Side-chain changes in a minibinder against orotidine 5'-phosphate decarboxylase

The binder covered a mostly helical surface of orotidine 5'-phosphate decarboxylase from an Omnitrophica bacterium, where alanines, cysteines, a leucine and a valine lay among charged side chains. All structures and binding effects described here were computed, not measured.

Target sequence: MNMRWTSLIVALDADNRRDIERVISALNPCGVKFKIGSIAFTKFGPDFVKRCIARGSDIFLDLKLYDIPNTMKETAAVITEMGCWAFTVHAQAGREALCAVRAEVDLRARVHKIRKPLILGVTKLTSSHASAHAVLTLADTAAACGLDGVIASAKEAHAIKKKFGKSLRVVTPGIRSPQDDRQDQKRITTARAAFAAGADYIVVGRPIIAKKNHRDAARDILST

Starting binder, 88 residues: MKKNKEAAKIIAKELYKDGYFKSPEAALVALREAYKYGELDRLIPILEELAKKNGFEEEMKKIKNIKDEKEREIALKEFVYELAKKIK

Computed backbone of the complex, before any changes:
Amino acid sequence: MNMRWTSLIVALDADNRRDIERVISALNPCGVKFKIGSIAFTKFGPDFVKRCIARGSDIFLDLKLYDIPNTMKETAAVITEMGCWAFTVHAQAGREALCAVRAEVDLRARVHKIRKPLILGVTKLTSSHASAHAVLTLADTAAACGLDGVIASAKEAHAIKKKFGKSLRVVTPGIRSPQDDRQDQKRITTARAAFAAGADYIVVGRPIIAKKNHRDAARDILST
Amino acid sequence: MKKNKEAAKIIAKELYKDGYFKSPEAALVALREAYKYGELDRLIPILEELAKKNGFEEEMKKIKNIKDEKEREIALKEFVYELAKKIK
């Protein structure tokens, strides 16, 4: 059985930079991706992100851009030039904003000969409850604008893959190990279940970063 | 004015077909914004390839040598129009 290390996104939700760098050092050789969200980005800024990228990390910058089209476009340009592996936009921003982001990423990457980041559409916040129809409608908007994927639960992954196939990647958060089931989320899903449902990537935070041995924790997640 | 909108649609369609943009709507957005803000020069690297395919390489070389930004933008708008006519 081949471990799906390159399909694992580790959420760097730690209080300080030293802890984050320990996680990166332990897991970067495994080829995982790292997610930097709004809290870490606000604390540590773009220079920290660029340093991670310069050291060979694939960074998913999860800022969930949601603004007027020009602001989203110009932010996406900066993210592209940083060399990020992926970033998020809210699909609710609409076709004008999403197409402006898509166009700017395509043009900027081509002109500057840099890696094109994946553009991932958020169809809802993980903590919110939304109908399957609402999620699929926003996924349709993301696909129409040429986004590379969407953030979606394992339950939604099957429906999204059925409708959109390979045209949309699915990134699934909320993955737990059996040891970490103390958190009361009704959408608890294992890595195996998420991949079986059609997820292309999984996002895991505390089940990995809260453990002493980060690599063993990641291995355990990918084995369940 | 109407001519520019039609030219943008034709060029956007070709740029999408050639793989420069991942959606036809994104290609059109790129062209429309370049016209609106006088930024067609941002598209020169892509337009050069389309020009070569369609026999406009020498005209593009002349345009790239125009130093005044406003003059170059006017020339680029005319170039895009003539290129779109050739493709059509």
């Amino acid at each position: 059985m081949n471990m799906r290390w390159t399909s694992l996104i580790v959420a760097l939700d730690a209080d300080n930079r030293r802890d984050i760098e320990r996680v990166i050092s332990a897991l970067n050789p495994c080829g995982v991706k790292f997610k930097i969200g709004s809290i870490a980005f606000t604390k540590f800024g773009p220079d920290f992100v660029k340093r991670c990228i310069a050291r060979g990390s694939d960074i998913f910058l999860d800022l969930k851009l949601y603004d007027i089209p020009n602001t989203m476009k110009e932010t996406a340009a900066v993210i592209t030039e940083m060399g990020c592996w992926a970033f998020t936009v809210h699909a609710q921003a609409g076709r004008e904003a999403l197409c402006a982001v898509r166009a700017e990423v395509d043009l900027r990457a081509r002109v500057h000969k840099i890696r094109k980041p994946l553009i991932l559409g958020v169809t809802k916040l993980t903590s919110s409850h939304a109908s399957a129809h609402a999620v699929l409608t926003l996924a349709d908007t993301a696909a129409a604008c040429g986004l590379d994927g969407v953030i979606a639960s394992a339950k939604e992954a099957h429906a999204i893959k059925k409708k959109f196939g390979k045209s949309l990647r699915v990134v699934t958060p909320g993955i737990r190990s059996p040891q970490d089931d103390r958190q009361d989320q009704k959408r608890i899903t294992t890595a195996r279940a998420a991949f079986a449902a059609g997820a292309d990537y999984i996002v895991v935070g505390r089940p990995i970063i809260a453990k002493k041995n980060h690599r063993d924790a990641a291995r355990d997640i990918l084995s369940t | 004015m109407k001519k520019n909108k039609e030219a943008a649609k034709i060029i956007a369609k070709e740029l999408y077909k050639d793989g420069y943009f991942k959606s036809p709507e994104a290609a059109l957005v790129a062209l429309r914004e370049a016209y609106k803000y006088g930024e067609l020069d941002r598209l020169i690297p892509i337009l050069e390839e389309l020009a070569k395919k369609n026999g406009f390489e020498e005209e593009m070389k002349k345009i790239k040598n125009i130093k005044d930004e406003k003059e170059r933008e006017i020339a680029l708008k005319e170039f895009v129009y003539e290129l779109a006519k050739k493709i059509k």

At the start, the binder's loop from Y20 to S23 reached target residues R102, A103, D106, R110, C145 and D148. Its second helix lay along the target from R95 to A103, and its third met target E104, L107 and V111. Each mutant was made from the working design, the best one up to that point, and compared with it. All changes were in the binder.

1. E25K and R42F altered residues that formed salt bridges, E25 with target R95 and R42 with target E104. They also rested against target C99 and L107, respectively. Predicted affinity fell sharply, and the mutant could not be placed reliably. Losing both charge pairs was a likely cause, perhaps worsened by bringing a lysine toward target R95.

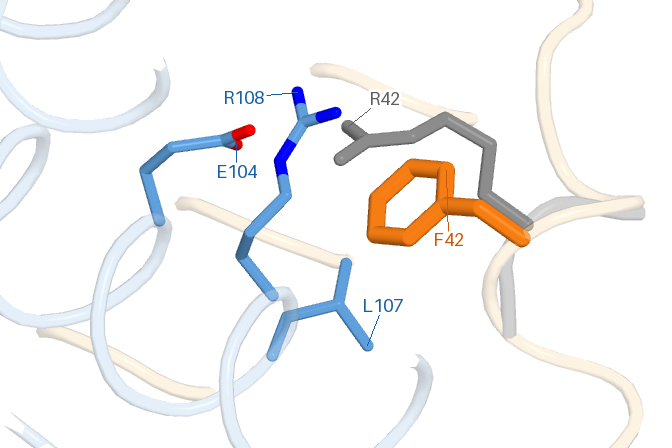
R42F on the earlier pose near target E104, L107 and R108, with the old side chain gray, the new one orange and target residues blue. Only one of the repeated predictions is pictured each time, with dashes for its possible hydrogen bonds; the text follows the consensus of the predictions, so the two can differ.

2. Y20F removed the hydroxyl from a loop residue lying against target R110, and A26R lengthened a second-helix residue touching target R102 and A103. The pair was predicted to impair binding. The binder adopted a different pose, with R26 pairing with target D58 and hydrogen bonding to target N28, V32 and G56. Arginine probably did not fit where alanine had sat.

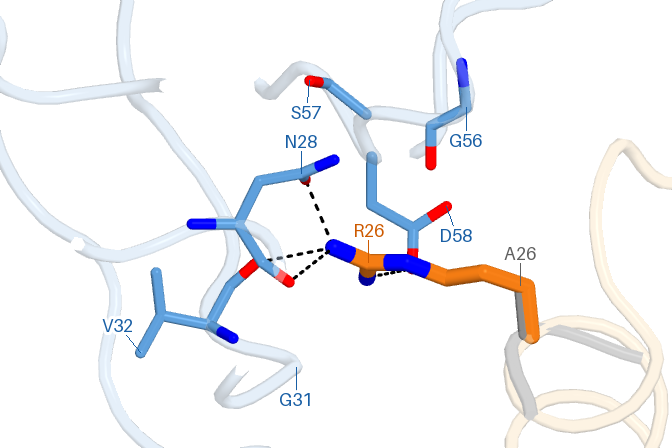
A26R near target N28, G31, V32, G56 and D58, with the old binder laid onto the new pose.

3. F21N made a loop residue polar where it had covered target A103 and D106, while V29I enlarged the second-helix contact with target A100. These changes were expected to hurt badly, and no dependable pose emerged. Loss of nonpolar cover at position 21 seemed the likelier cause, though neither change was tested alone.

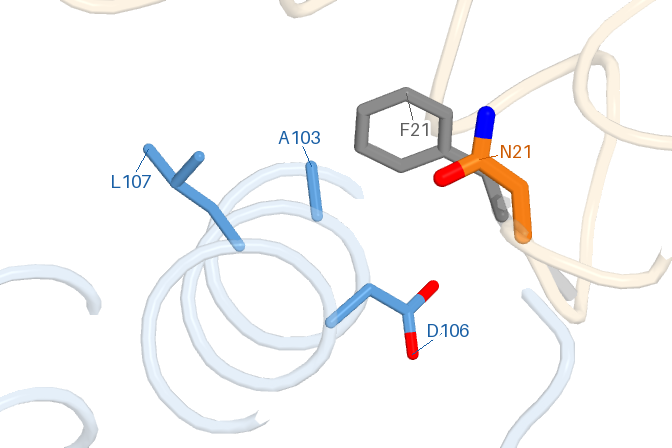
F21N beside target A103, D106 and L107.

4. E25G and E33K replaced second-helix glutamates that paired with target R95 and K73, respectively. Predicted affinity fell. G25 only grazed target C99, and K33 found no lasting partner. The missing salt bridges could explain this, and glycine may also have loosened the helix.

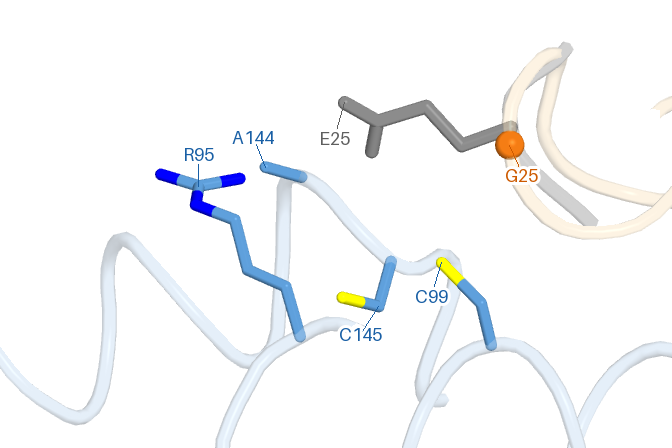
E25G with target R95, C99, A144 and C145.

5. F21E put an acid in place of the ring on target A103 and D106, and I46H replaced a third-helix residue that just reached target L107. Together they were predicted to impair binding severely. The binder's position became uncertain, plausibly because glutamate would repel target D106 and both sites had become more polar.

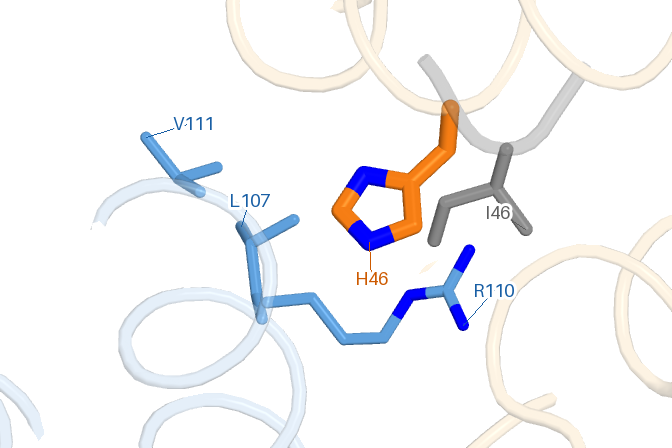
I46H near target L107, R110 and V111.

6. A26E added bulk and charge against target R102 and A103, while R42S shortened the residue that reached target E104 and L107. Predicted affinity fell steeply, leaving no trustworthy model of the complex. Serine could not preserve the salt bridge, and glutamate may have been too large for position 26 despite the target arginine nearby.

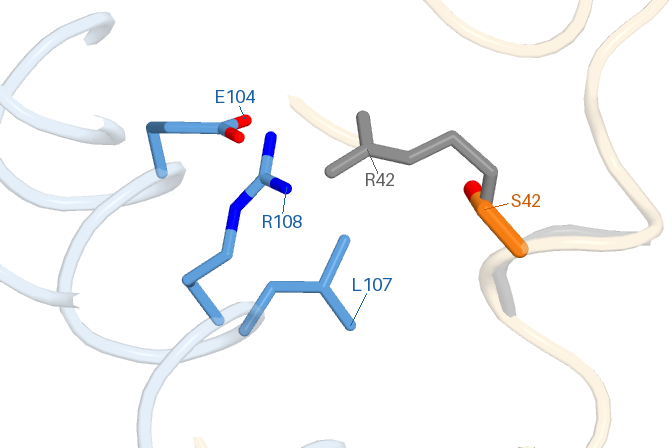
R42S laid onto the earlier pose, with target E104, L107 and R108.

7. F21I trimmed the residue on target A103 and D106, and V29Y placed a ring where valine touched target A100. Predicted affinity rose, and this mutant replaced the starting binder as the working design. I21 still touched target A103, while Y29 spread across target E96, C99 and A100, a broader fit that probably contributed. Binder S23 switched its hydrogen bond from the backbone of target C145 to that of A144, and binder A26 shifted from target A103 to C99. Binder E33 lost its bridge to target K73, suggesting that this pair was dispensable.

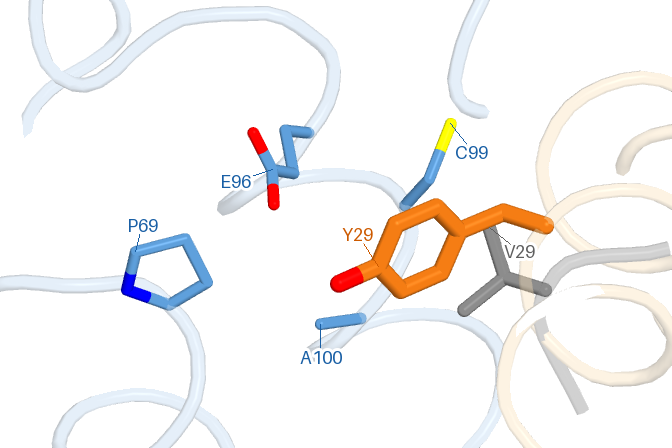
V29Y among target P69, E96, C99 and A100.

8. A26S added a hydroxyl beside target C99 and R102. R42Y replaced the arginine that paired with target E104 but also sat near the positive target residues K73 and R108. The combination was expected to hurt. Even so, S26 gained a hydrogen bond to the backbone of target C145, and Y42 lay against target L107 while hydrogen bonding to target E104 and R108. These bonds may not have repaid the lost salt bridge or the cost of stripping water from a hydroxyl.

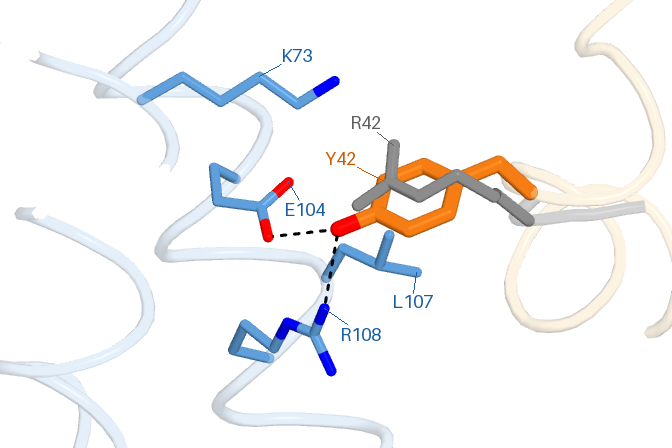
R42Y with target K73, E104, L107 and R108.

9. S23F and A26W introduced large rings where serine bonded to the backbone of target A144 and alanine met target C99 and R102. A large fall in predicted affinity followed, with no clear binding pose. The rings probably crowded a close approach between the proteins, and phenylalanine could not supply serine's hydrogen bond.

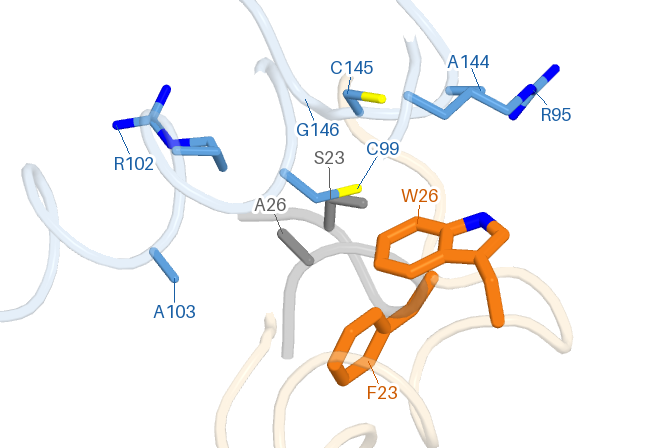
A26W and S23F on the earlier pose, near target C99, R102, A144 and C145.

10. Y20G removed the ring lying on target R110, and I46L reshaped a residue that only brushed target L107 and R110. This was predicted to improve binding, and both changes were carried forward. G20 made little contact, but L46 settled against both target residues, and the backbone of binder P45 gained a hydrogen bond to target R110. Removing tyrosine may have freed that arginine to meet the third helix, where leucine's branching seemed to fit better.

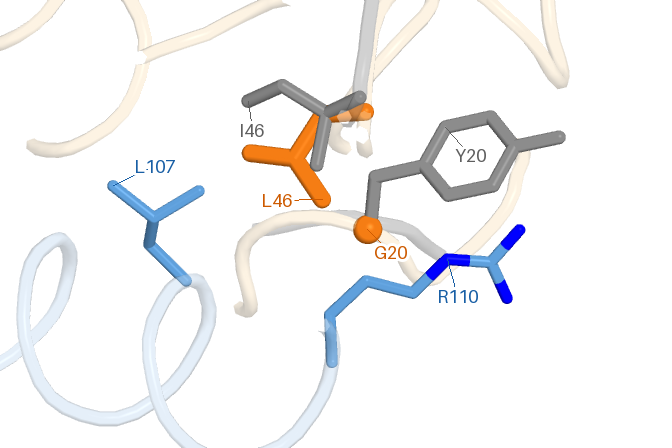
I46L and Y20G with target L107 and R110.

11. P45V replaced a third-helix proline that touched target L107 and V111 and bonded through its backbone to target R110. K85E reversed a fifth-helix charge with no stable target contact. The mutant was expected to hurt binding greatly. V45 retained the contacts with target R110 and V111 but not L107, while binder I21 lost target A103 and binder L46 lost target R110. New backbone hydrogen bonds from binder G19 and G20 apparently did not compensate. Proline may have set the local helix geometry, although K85E could have contributed.

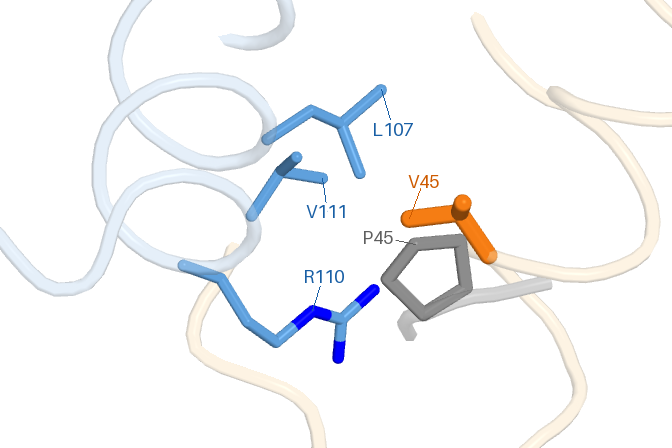
P45V beside target L107, R110 and V111.

12. D18E in the first helix and I74K in the fifth changed residues that had no consistent contact with the target. Predicted affinity stayed about level, and the working design was kept. Neither new side chain engaged the target, which probably explained the lack of effect.

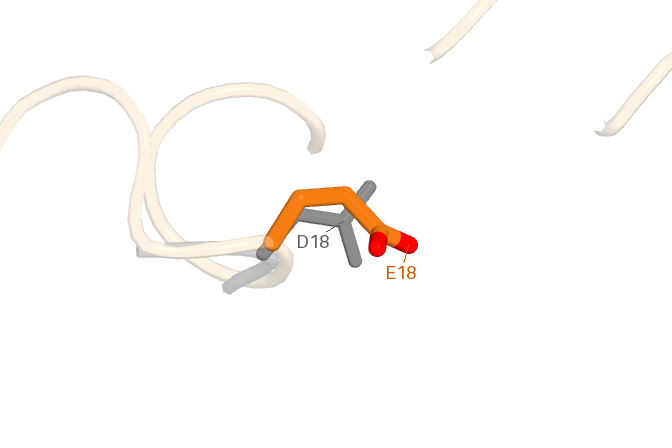
D18E, with no target residue close enough to draw.

13. K5E reversed a charge in the first helix, and L76A shortened a side chain in the fifth. Neither original residue held a target contact. Predicted affinity rose, and both changes entered the working design. E5 and A76 also stayed off the interface, but binder E48 gained a salt bridge to target R110, and target L107 now met binder R42 instead of P45. Any effect was presumably indirect, since contacts at the changed positions did not explain it.

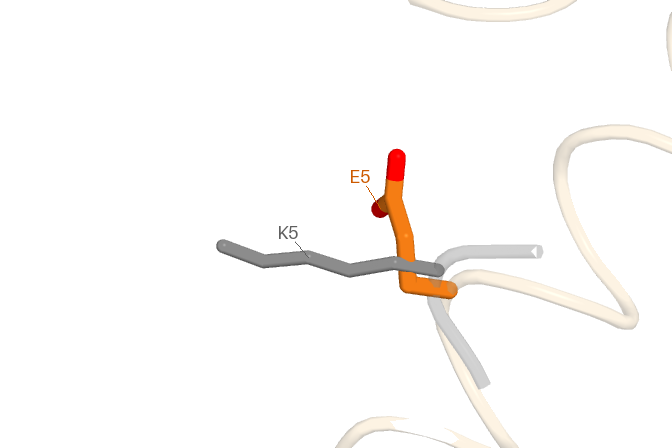
K5E, with no target residue near enough to show.

14. I21T made the contact with target A103 more polar, and E25Y replaced the glutamate that paired with target R95 and leaned on C99. These changes were predicted to impair binding. T21 merely skimmed target D106, and Y25 scarcely reached target C99 and A144. Binder K22 also lost its backbone hydrogen bond to target D106. The likely costs were the missing salt bridge and a less firmly seated loop.

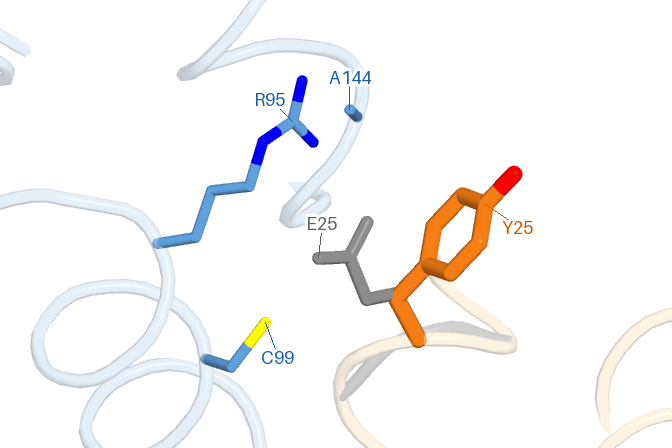
E25Y near target R95, C99 and A144.

15. G20Y restored tyrosine where glycine lightly touched target D106 and K116, and Y29M replaced the ring spanning target E96, C99 and A100. Predicted affinity fell. Y20 regained target R110, but M29 covered only target E96 and C99. Losing target A100 may have mattered, as may the return of bulk at position 20.

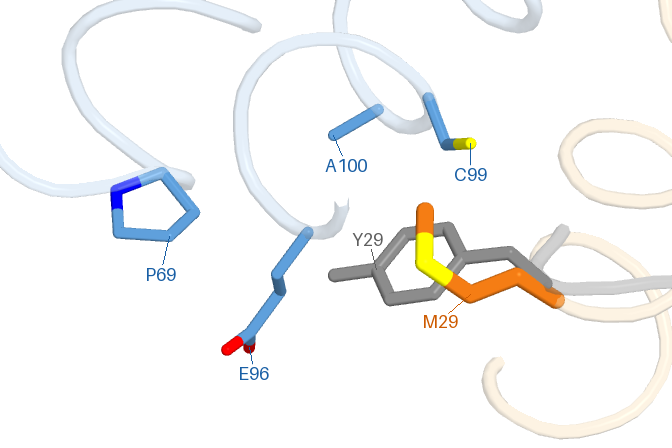
Y29M with target P69, E96, C99 and A100.

16. Y29F removed the hydroxyl from the ring over target E96, C99 and A100, while L46Q made the contact with target L107 and R110 polar. The pair was expected to hurt considerably. Both new residues kept the same neighbors, so the contacts offered no explanation. An amide against target L107 could have been costly, or the tyrosine hydroxyl could have been important.

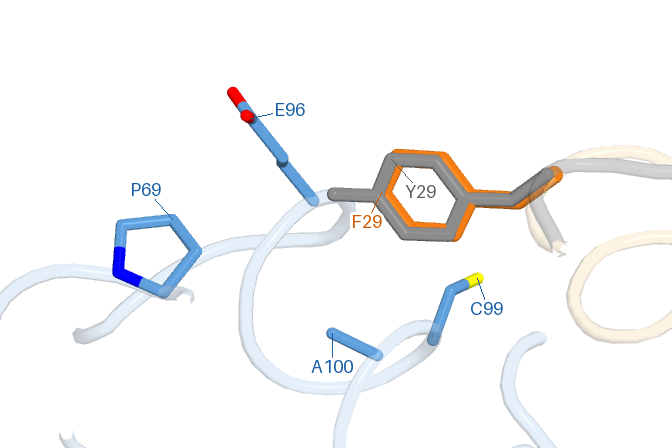
Y29F beside target P69, E96, C99 and A100.

17. I21F and L46I restored starting residues where I21 touched target A103 and L46 touched target L107 and R110. Predicted affinity fell a long way. F21 reached target D106 as well as A103, but I46 held only target L107. The lost contact with target R110 suggested that side-chain shape mattered at position 46, although the ring at 21 may have shared the blame.

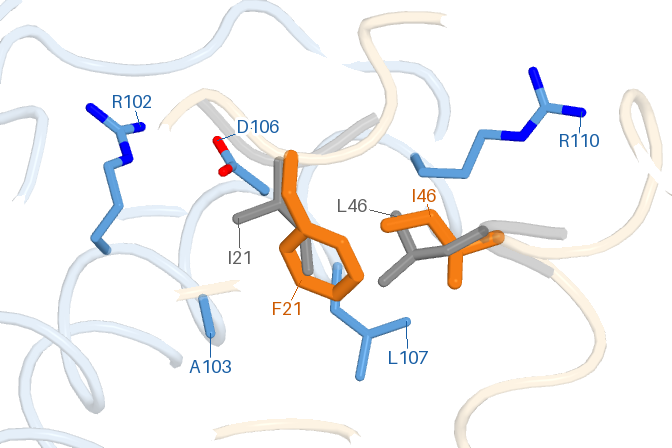
L46I and I21F with target R102, A103, D106, L107 and R110.

18. S23D placed a charge where serine touched target C145 and bonded to the backbone of target A144. R42H replaced the arginine on target E104 and L107. The changes were predicted to impair binding heavily, and no reliable pose was found. Aspartate probably could not reproduce serine's hydrogen bond, and the shorter, mostly neutral histidine was unlikely to keep the salt bridge.

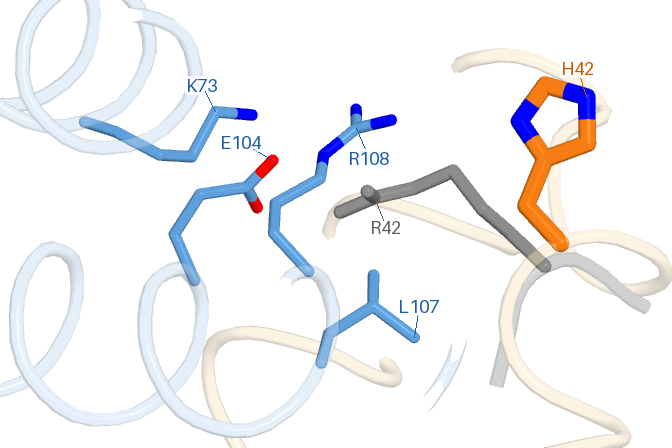
R42H near target K73, E104, L107 and R108.

The best design was mutant 13, which carried K5E, Y20G, F21I, V29Y, I46L and L76A. Its predicted affinity was far above that of the starting binder, and its interface was modelled with confidence.

Final sequence: MKKNEEAAKIIAKELYKDGGIKSPEAALYALREAYKYGELDRLIPLLEELAKKNGFEEEMKKIKNIKDEKEREIAAKEFVYELAKKIK

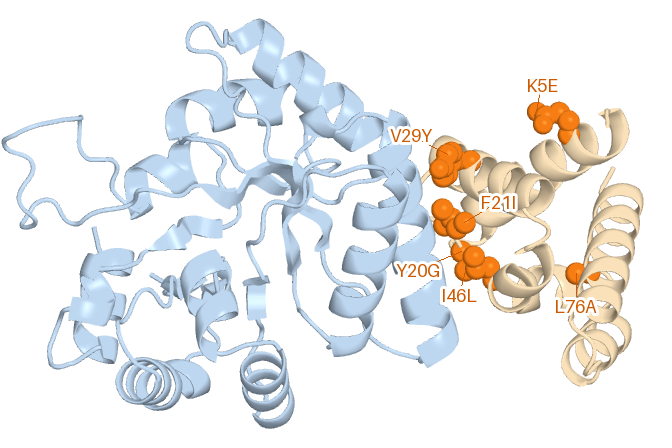
The final complex, with the target pale blue, the binder pale orange and side chains that differ from the start as orange spheres.

For this target, the predictions favored well-fitted packing along the helix from E96 to V111. That meant isoleucine at binder position 21 over target A103, a small alanine at 26 against target C99 and R102, tyrosine at 29 across target E96, C99 and A100, proline at 45 on target V111, and leucine at 46 on target L107 and R110. Around this strip they favored binder E25 paired with target R95, binder R42 with target E104, and binder S23 bonded to the target backbone. Binder K22 also paired with target D148, and binder E48 and E49 with target R110, though these positions were never varied.

The predictions argued against bulk at binder positions 20, 23 and 26, polar residues at 21 and 46, and giving up the charges at 25 and 42. Because every mutant carried two changes, each of these single-position preferences remained an inference.